The target was a MerR family transcriptional regulator from Actinomycetota, possibly just one domain of it. The site lay mostly on its helices, with adjoining loops and strands.

Target sequence: MKVTKGKRENPGMNPEGVNPEGTRKGFRKPKDEPLYVISVAARLADVHPQTLRIYERKGLLNPARVRNRRRYSEADIEQCRLIQELTQDMGINLAGVKMILDLQRSLEAMRRRVRALEEELEETRREMEERVRQVRESFRNDIVPVPRGELMLPRQANPFRSQTGFGVSPFPYPGNSPRSRS

The starting design was a 65-residue minibinder: PPPEPDPELERELRAALEEFFTPENVADLLEGYRAGDWEEDELRWYRNADDATRRRYARKLRRLA

Predicted structure:
């Protein structure tokens, strides 16, 4: 277990978590907003205040610091209750709880990545279908019969023409995929 | 700003914490106490809670810490 005393002042920049005006439903606060001093959080979680410090030292909680003092959010209190449930109801020691929570975070991160990749794949598939439809419509418009003297030149007979705006490399996934905005 | 550490209180805290927490946790908690990292409301809680209340809360963690 790594001791991190005061050196980690961190994610100070949480634009929505610390912005009460960003709360959509008016006056409800986000669960991540740091609200409670340690003695209040301990009462709400029904633990000794020093238990909260031990959980932090073991990496099970990471409360924010506001004006140089620990402040616990409702999410922190819910996490503490979960730790209590795992320890008391299932008899898991804190090292095991930390491994469980770390695995849960990793699993959720991987699930988010899978969902993001699936969405990106579906978006790419839809874009390819749309491009194919546009090309087919382009050929229909070019095929419109024209009077003999007015025949337009049009046809790029060579599909190899590097006019492809799509993934200029056929495969594999190119590093030049312009995913500029979303 | 926190008051200066009280050596008598620190000794009492060590004895109470050692009953319920591992030596490594106790050392870290007391280092924070000496550095003024403990907040005043938790010191007041400790001084005002009776012994049964302190033990009940500490015992919730003891066998698992």
């Amino acid at each position: 277990m790594k001791v991190t005393k005061g050196k980690r002042e961190n994610p100070g920049m949480n634009p929505e978590g610390v912005n009460p005006e960003g709360t959509r439903k008016g006056f409800r606060k986000p669960k991540d907003e740091p609200l409670y001093v340690i003695s209040v959080a301990a009462r709400l979680a029904d633990v000794h205040p020093q238990t909260l410090r031990i959980y932090e030292r073991k990496g099970l909680l990471n409360p924010a610091r506001v004006r140089n003092r620990r402040r616990y959010s409702e999410a922190d209190i819910e996490q503490c209750r979960l730790i209590q449930e795992l320890t008391q109801d299932m008899g898991i020691n804190l090292a095991g709880v930390k491994m469980i929570l770390d695995l849960q975070r990793s699993l959720e991160a991987m699930r988010r990545r899978v969902r993001a990749l699936e969405e990106e794949l579906e978006e790419t598939r839809r874009e390819m279908e749309e491009r194919v439809r546009q090309v087919r419509e382009s050929f229909r418009n070019d095929i419109v019969p024209v009077p003999r003297g007015e025949l337009m030149l049009p046809r790029q007979a060579n599909p190899f023409r590097s006019q492809t705006g799509f993934g200029v490399s056929p495969f594999p996934y190119p590093g030049n995929s312009p995913r500029s905005r979303s | 700003p926190p008051p200066e550490p009280d050596p008598e209180l620190e000794r009492e805290l060590r004895a109470a914490l050692e009953e319920f927490f591992t030596p490594e946790n106790v050392a870290d908690l007391l280092e924070g106490y000496r550095a003024g990292d403990w907040e005043e409301d938790e010191l007041r809680w400790y001084r005002n809670a009776d012994d049964a209340t302190r033990r009940r809360y500490a015992r919730k963690l003891r066998r698992l810490a």

All structures were models, so every effect on binding described here is a prediction rather than a measurement. Each trial changed the template, the best binder so far. The first template was the starting design, which could not be placed reliably on the target.

## Trial 1: F21L + R63A

Both changes fell in binder loops, where neither residue had a defined contact. The pair was predicted to be harmless but no help, and was not kept. L21 rested on target I54, while A63 only grazed target Q88.

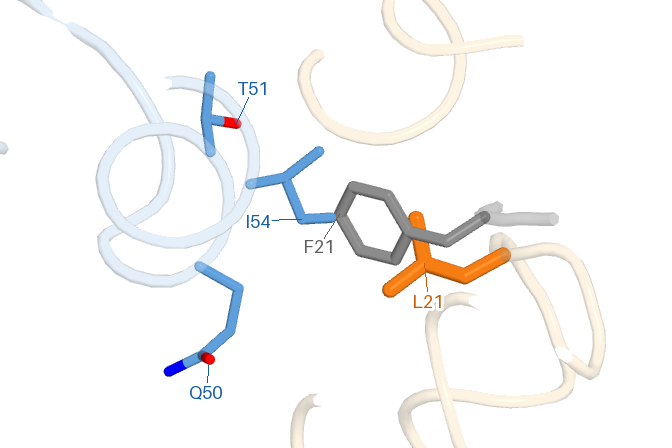
F21L near target Q50, T51 and I54, with the old side chain gray, the new one orange and target residues blue, as in all close-ups. In every panel, a dashed line is a polar contact in that particular model; only those that persist from model to model count as bonds in the text.

## Trial 2: D37N + E39M

Two acidic loop residues, with no partners yet assigned, became neutral. The variant was expected to be a weaker binder. It still had no dependable position on the target, so contacts could not explain the loss.

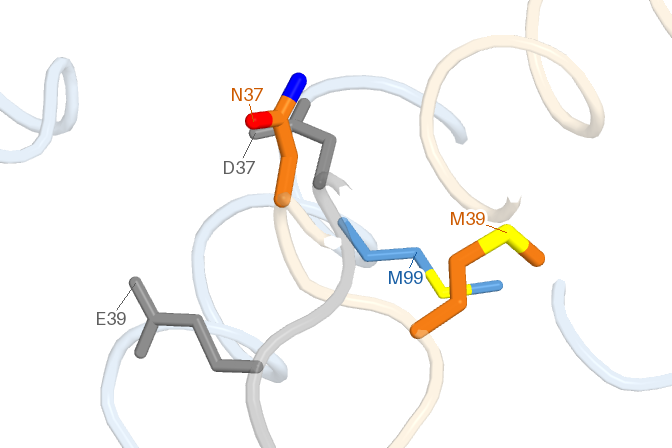
D37N + E39M near target M99, with the old binder laid onto the new pose.

## Trial 3: Y46I

Y46, in the binder's third helix, had no established contacts. Replacing it was predicted to improve binding, and I46 entered the template. The binder now had a defined pose, with I46 against target H48 and Q50. A compact, branched side chain probably fitted there more easily than a phenol ring.

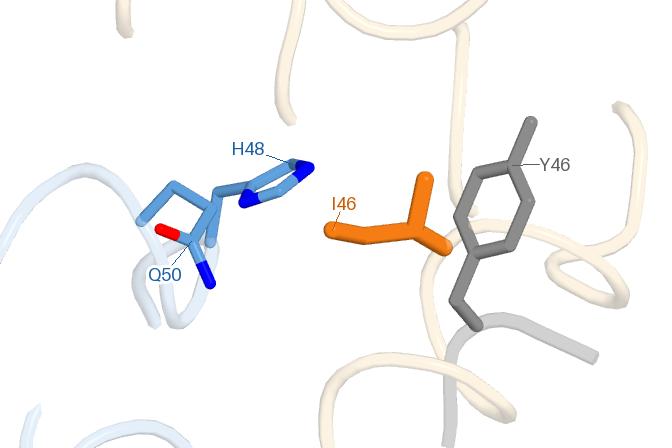
Y46I beside target H48 and Q50.

## Trial 4: L17E + E42H

L17, in the first helix, lay against target Q50. E42, in the third, touched target I38, hydrogen-bonded to Q50 and formed a salt bridge with R53. The modelled interaction got much weaker, and the pose became uncertain. Either putting charge at a packing position or removing the partner of R53 could have been responsible.

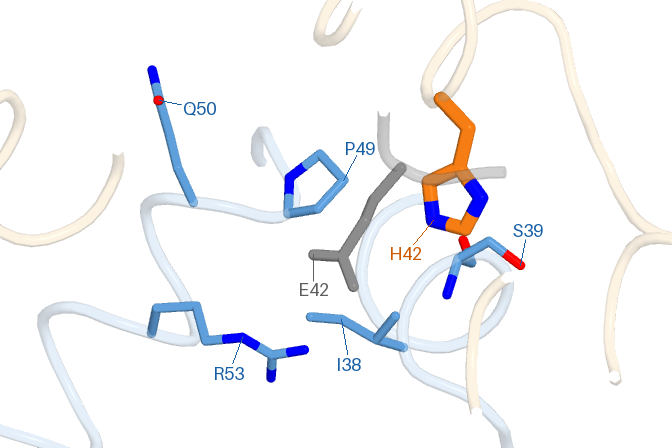
E42H with target I38, S39, P49, Q50 and R53.

## Trial 5: L9T

L9, in the first helix, made no lasting contact with the target. The change was predicted to be helpful and was carried forward. T9 made no lasting contact either, and binder I46 lost touch with target H48, so the contacts did not explain the gain.

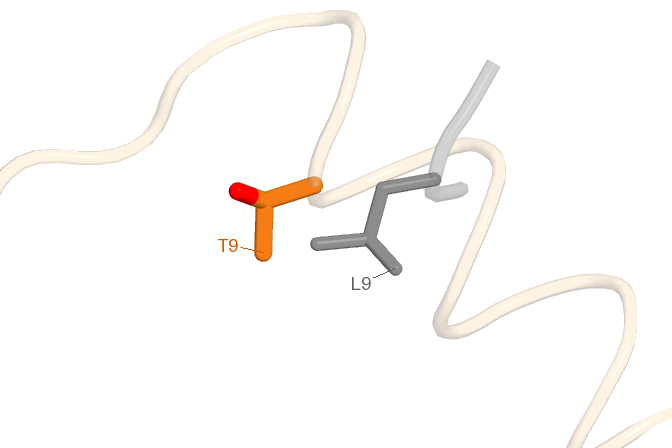
L9T, with no target residue close enough to draw.

## Trial 6: E42Q + Y57H

E42 held target I38, Q50 and R53. Y57, in the fourth helix, covered target loop residues D46, V47 and H48 and hydrogen-bonded to D46. Together the changes were predicted to impair binding severely, and no reliable pose remained. Glutamine cannot form a salt bridge and histidine offers a smaller ring, so both were plausible causes.

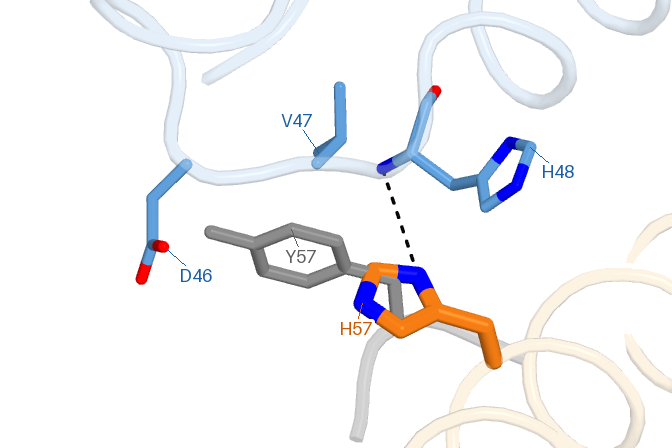
Y57H by target D46, V47 and H48.

## Trial 7: Y57M + K60F

Y57 lay along target D46 to H48, while K60, on the same helix, bound D46 through a salt bridge and a hydrogen bond to its backbone. This variant was expected to bind more weakly. M57 still touched D46 and V47 but missed H48, and F60 retained only a backbone hydrogen bond to target Q88. Binder R63 also lost its bond to Q88. Stripping polar partners from the acidic D46 was a likely cost.

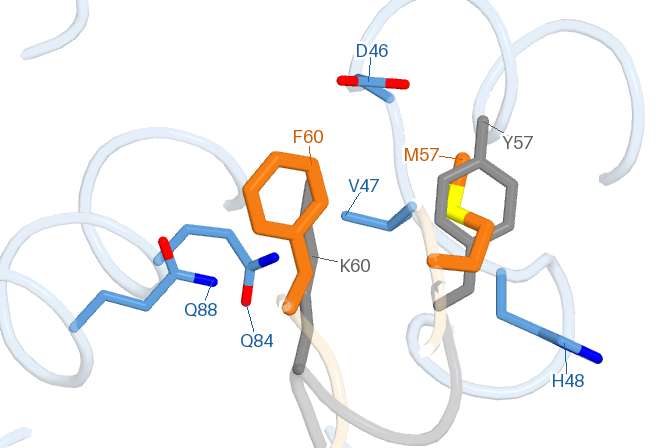
Y57M + K60F with target D46, V47, H48, Q84 and Q88.

## Trial 8: F21L + D41V

F21 spanned target H48, Q50 and I54. D41, in the third helix, touched target V37 and hydrogen-bonded to both the side chain and backbone of S39. The pair was predicted to be very harmful, leaving the binder without a trustworthy placement. Valine cannot make side-chain hydrogen bonds and leucine covers less surface than phenylalanine, but the effects could not be separated.

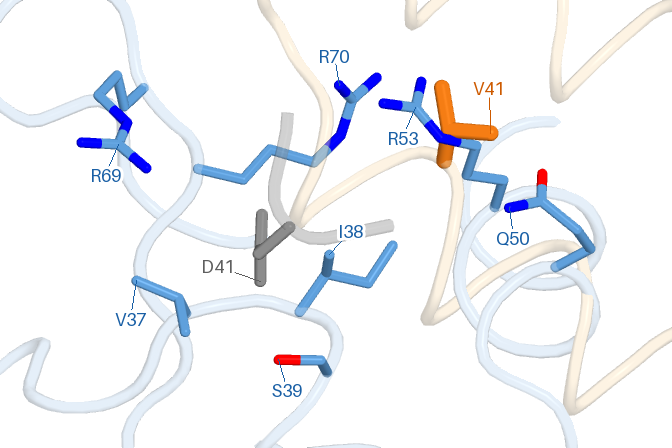
D41V on the earlier design's pose, near target V37, I38, S39, Q50, R53, R69 and R70.

## Trial 9: F21L + L64M

F21 had the same three partners, and L64, in the final loop, rested on target T87. The modelled interaction weakened sharply. L21 scarcely reached target I54, M64 moved to T51 and Y55, and binder D41 lost its bond to the backbone of target S39. Loss of the ring's broad contact was a reasonable suspect, though M64 may have contributed.

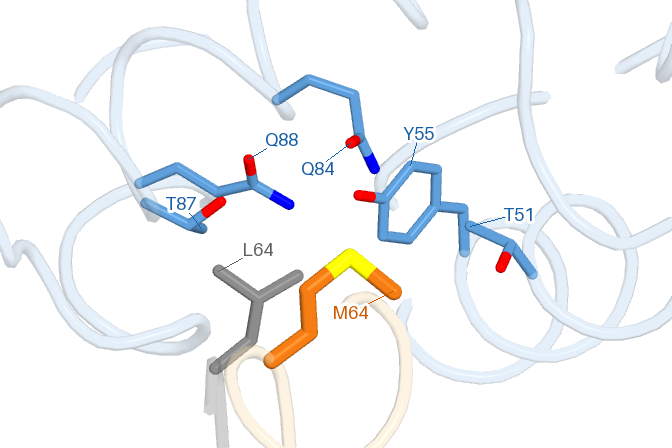
L64M among target T51, Y55, Q84, T87 and Q88.

## Trial 10: R63Y

R63, in the final loop, hydrogen-bonded to target Q88. Predicted binding was essentially unchanged, and the template kept arginine. Y63 found no stable partner, while binder K60 gained contact with Q88. The arginine's hydrogen bond appeared dispensable in this template.

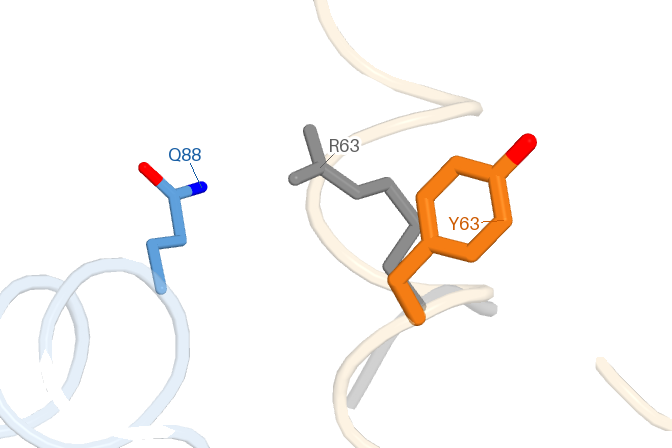
R63Y near target Q88.

## Trial 11: W45Y

W45, in the third helix, lay over target H48 and P49. This single change was expected to give a far weaker binder. Y45 touched only P49, binder D41 loosened its hold on target S39, and binder D37 lost a salt bridge to target R65. New contacts from binder I46 and K60 did not compensate. The larger indole probably both covered the site and steadied neighbouring contacts.

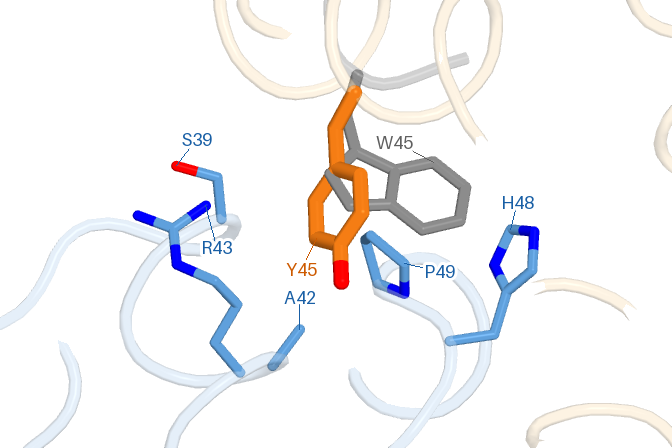
W45Y with target S39, A42, R43, H48 and P49.

## Trial 12: E39G + D41S

E39 formed a salt bridge with target R69 and a hydrogen bond to the backbone of R70, while D41 engaged target V37 and S39. A large impairment of binding was predicted, and the pose was no longer dependable. Losing two carboxylates near an arginine-rich strand may have been costly, and glycine may also have loosened the loop.

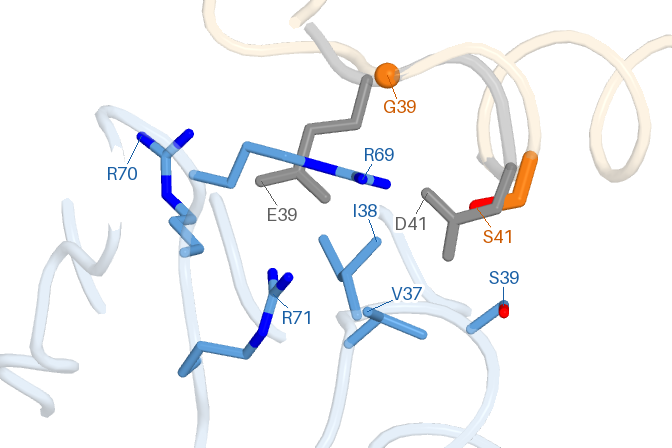
E39G + D41S on the earlier design's pose, near target V37, I38, S39, R69, R70 and R71.

## Trial 13: D28E + Y57W

D28, in the second helix, touched target R57, and Y57 lay along target D46 to H48. The modelled interaction got stronger, and both changes joined the template. E28 formed a salt bridge and a backbone hydrogen bond with R57. W57 gave up D46 but covered V47, H48 and P49 and hydrogen-bonded to the V47 backbone. Binder W45 traded target H48 for S39, A42 and R43, while binder E39 and D41 each lost a hydrogen bond. The longer acid, the broader ring, or both could explain the gain.

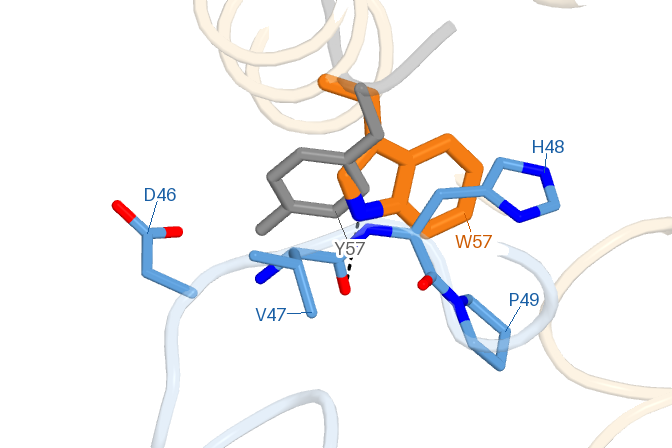
Y57W against target D46, V47, H48 and P49.

## Trial 14: L29I + W38F

L29, in the second helix, sat against target Q50, R53 and I54, and loop residue W38 shared Q50 and R53. The changes were predicted to be harmful. I29 now touched H48 and Q50, and F38 touched H48 and R53. Despite some new contacts elsewhere, binder L17 lost target Q50, and binder F20 and F21 lost H48. Even these conservative swaps seemed to disturb a closely fitted hydrophobic cluster.

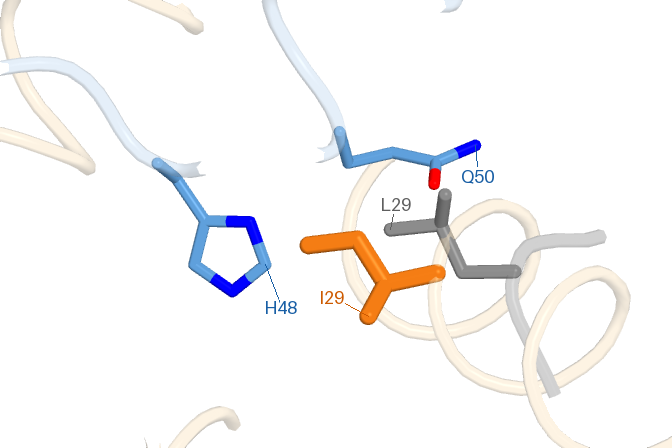
L29I near target H48 and Q50, with the old binder laid onto the new pose.

## Trial 15: E28L + L64V

E28 was paired with target R57, and L64 now rested on target Y55 and L94. The result was expected to be a much weaker binder. The pose shifted: L28 hardly met R57, V64 touched T87 and L94, and binder W45 left target S39, A42 and R43. The missing salt bridge, the shorter side chain at 64, or both may have let the binder slip.

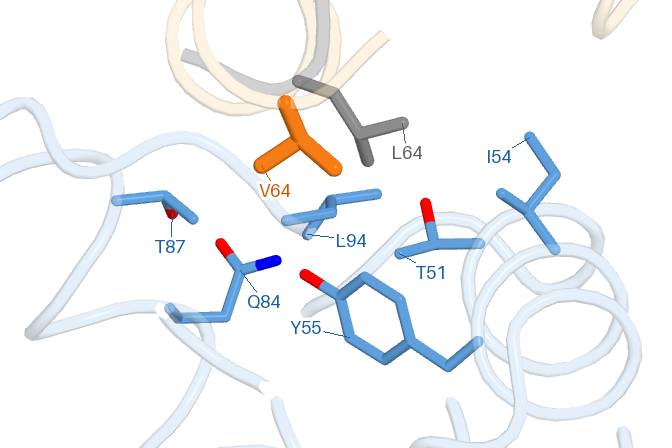
L64V among target T51, I54, Y55, Q84, T87 and L94.

## Trial 16: F21L + R63K

F21 still spanned target H48, Q50 and I54, while R63 now lay against target T87 and Q88 and hydrogen-bonded to their backbones. The modelled interaction became far weaker, with no convincing pose. This was the third large loss involving F21L, which cast suspicion on it, although it was never tested alone. Its neutral showing in trial 1 came against a template that had no defined pose to lose.

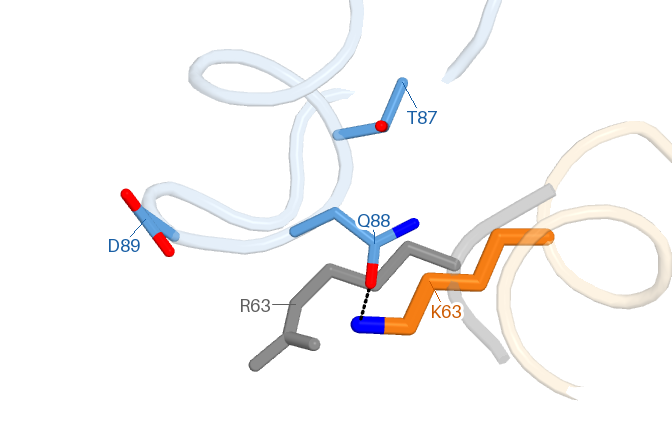
R63K beside target T87, Q88 and D89.

## Trial 17: L43V + R63Y

L43, in the third helix, had no persistent target contact, and R63 held target T87 and Q88. The pair was predicted to improve binding and was adopted. V43 also stayed clear of the target, but Y63 lay across T87, G91, I92 and N93 and hydrogen-bonded to the G91 backbone. Binder N25, E39 and K60 gained contacts with target R57, I38 and D46, respectively. Since R63Y alone had been neutral earlier, the gain may have depended on V43 or on the changes adopted in between.

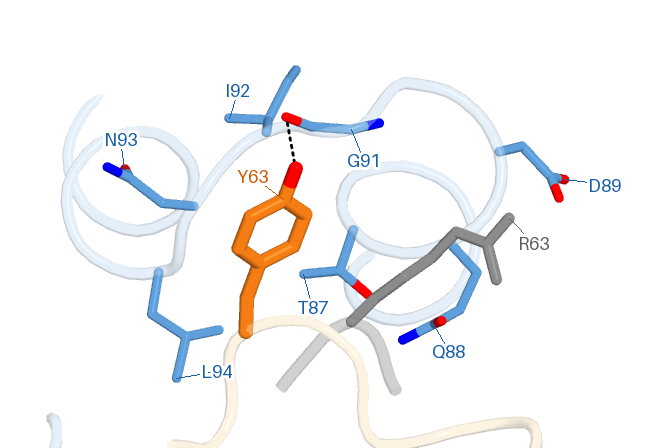
R63Y with target T87, Q88, D89, G91, I92, N93 and L94.

## Trial 18: G32E

G32, in the second helix, had no regular partner on the target. Glutamate there was predicted to make no real difference and was not kept. E32 formed salt bridges with target R53 and R57, but binder N25 lost its hydrogen bond to R57. Both arginines already had acidic partners, so another may have added little.

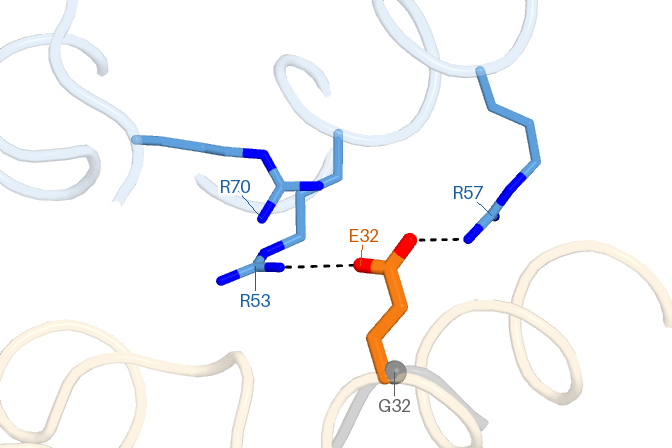
G32E near target R53, R57 and R70.

## The final design

The best design came from trial 17 and carried L9T + D28E + L43V + Y46I + Y57W + R63Y. It was expected to be a far stronger binder than the start, and its interface was modelled with confidence.

Final sequence: PPPEPDPETERELRAALEEFFTPENVAELLEGYRAGDWEEDEVRWIRNADDATRRRWARKLRYLA

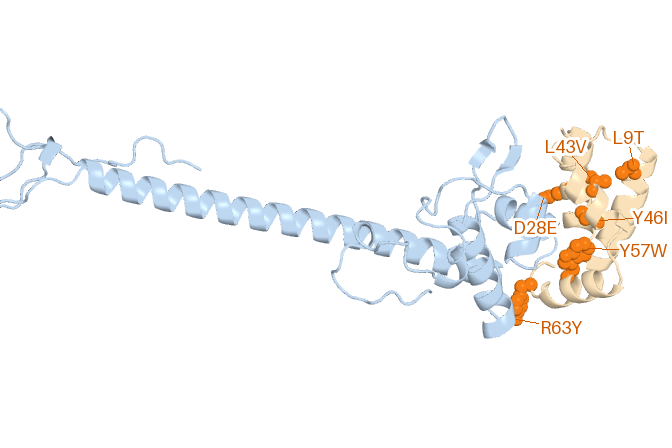
The final complex, with the target pale blue, the binder pale orange and side chains that differ from the start as orange spheres.

## What the target wants

The predictions favored close hydrophobic packing over target V47 to I54, supplied by binder L17, F20, F21, L29, W38, W45, I46 and W57. Single changes supported tryptophan over tyrosine at 45 and isoleucine over tyrosine at 46, while the evidence for F21, L29, W38 and W57 came from paired changes.

Around that patch, the models favored complementary charges: binder E28 for target R57, D37 and E42 for R53, E39 for R69, and R56 and K60 for target D46. At the binder's tail, Y63 covered the target's G91 to N93 loop and L64 met T51, I54 and Y55.

The predictions argued against shrinking the central aromatic side chains or removing the acids at 28, 37, 39, 41 and 42, though those acids were only ever removed alongside another change. An extra acid facing already paired arginines brought no predicted gain.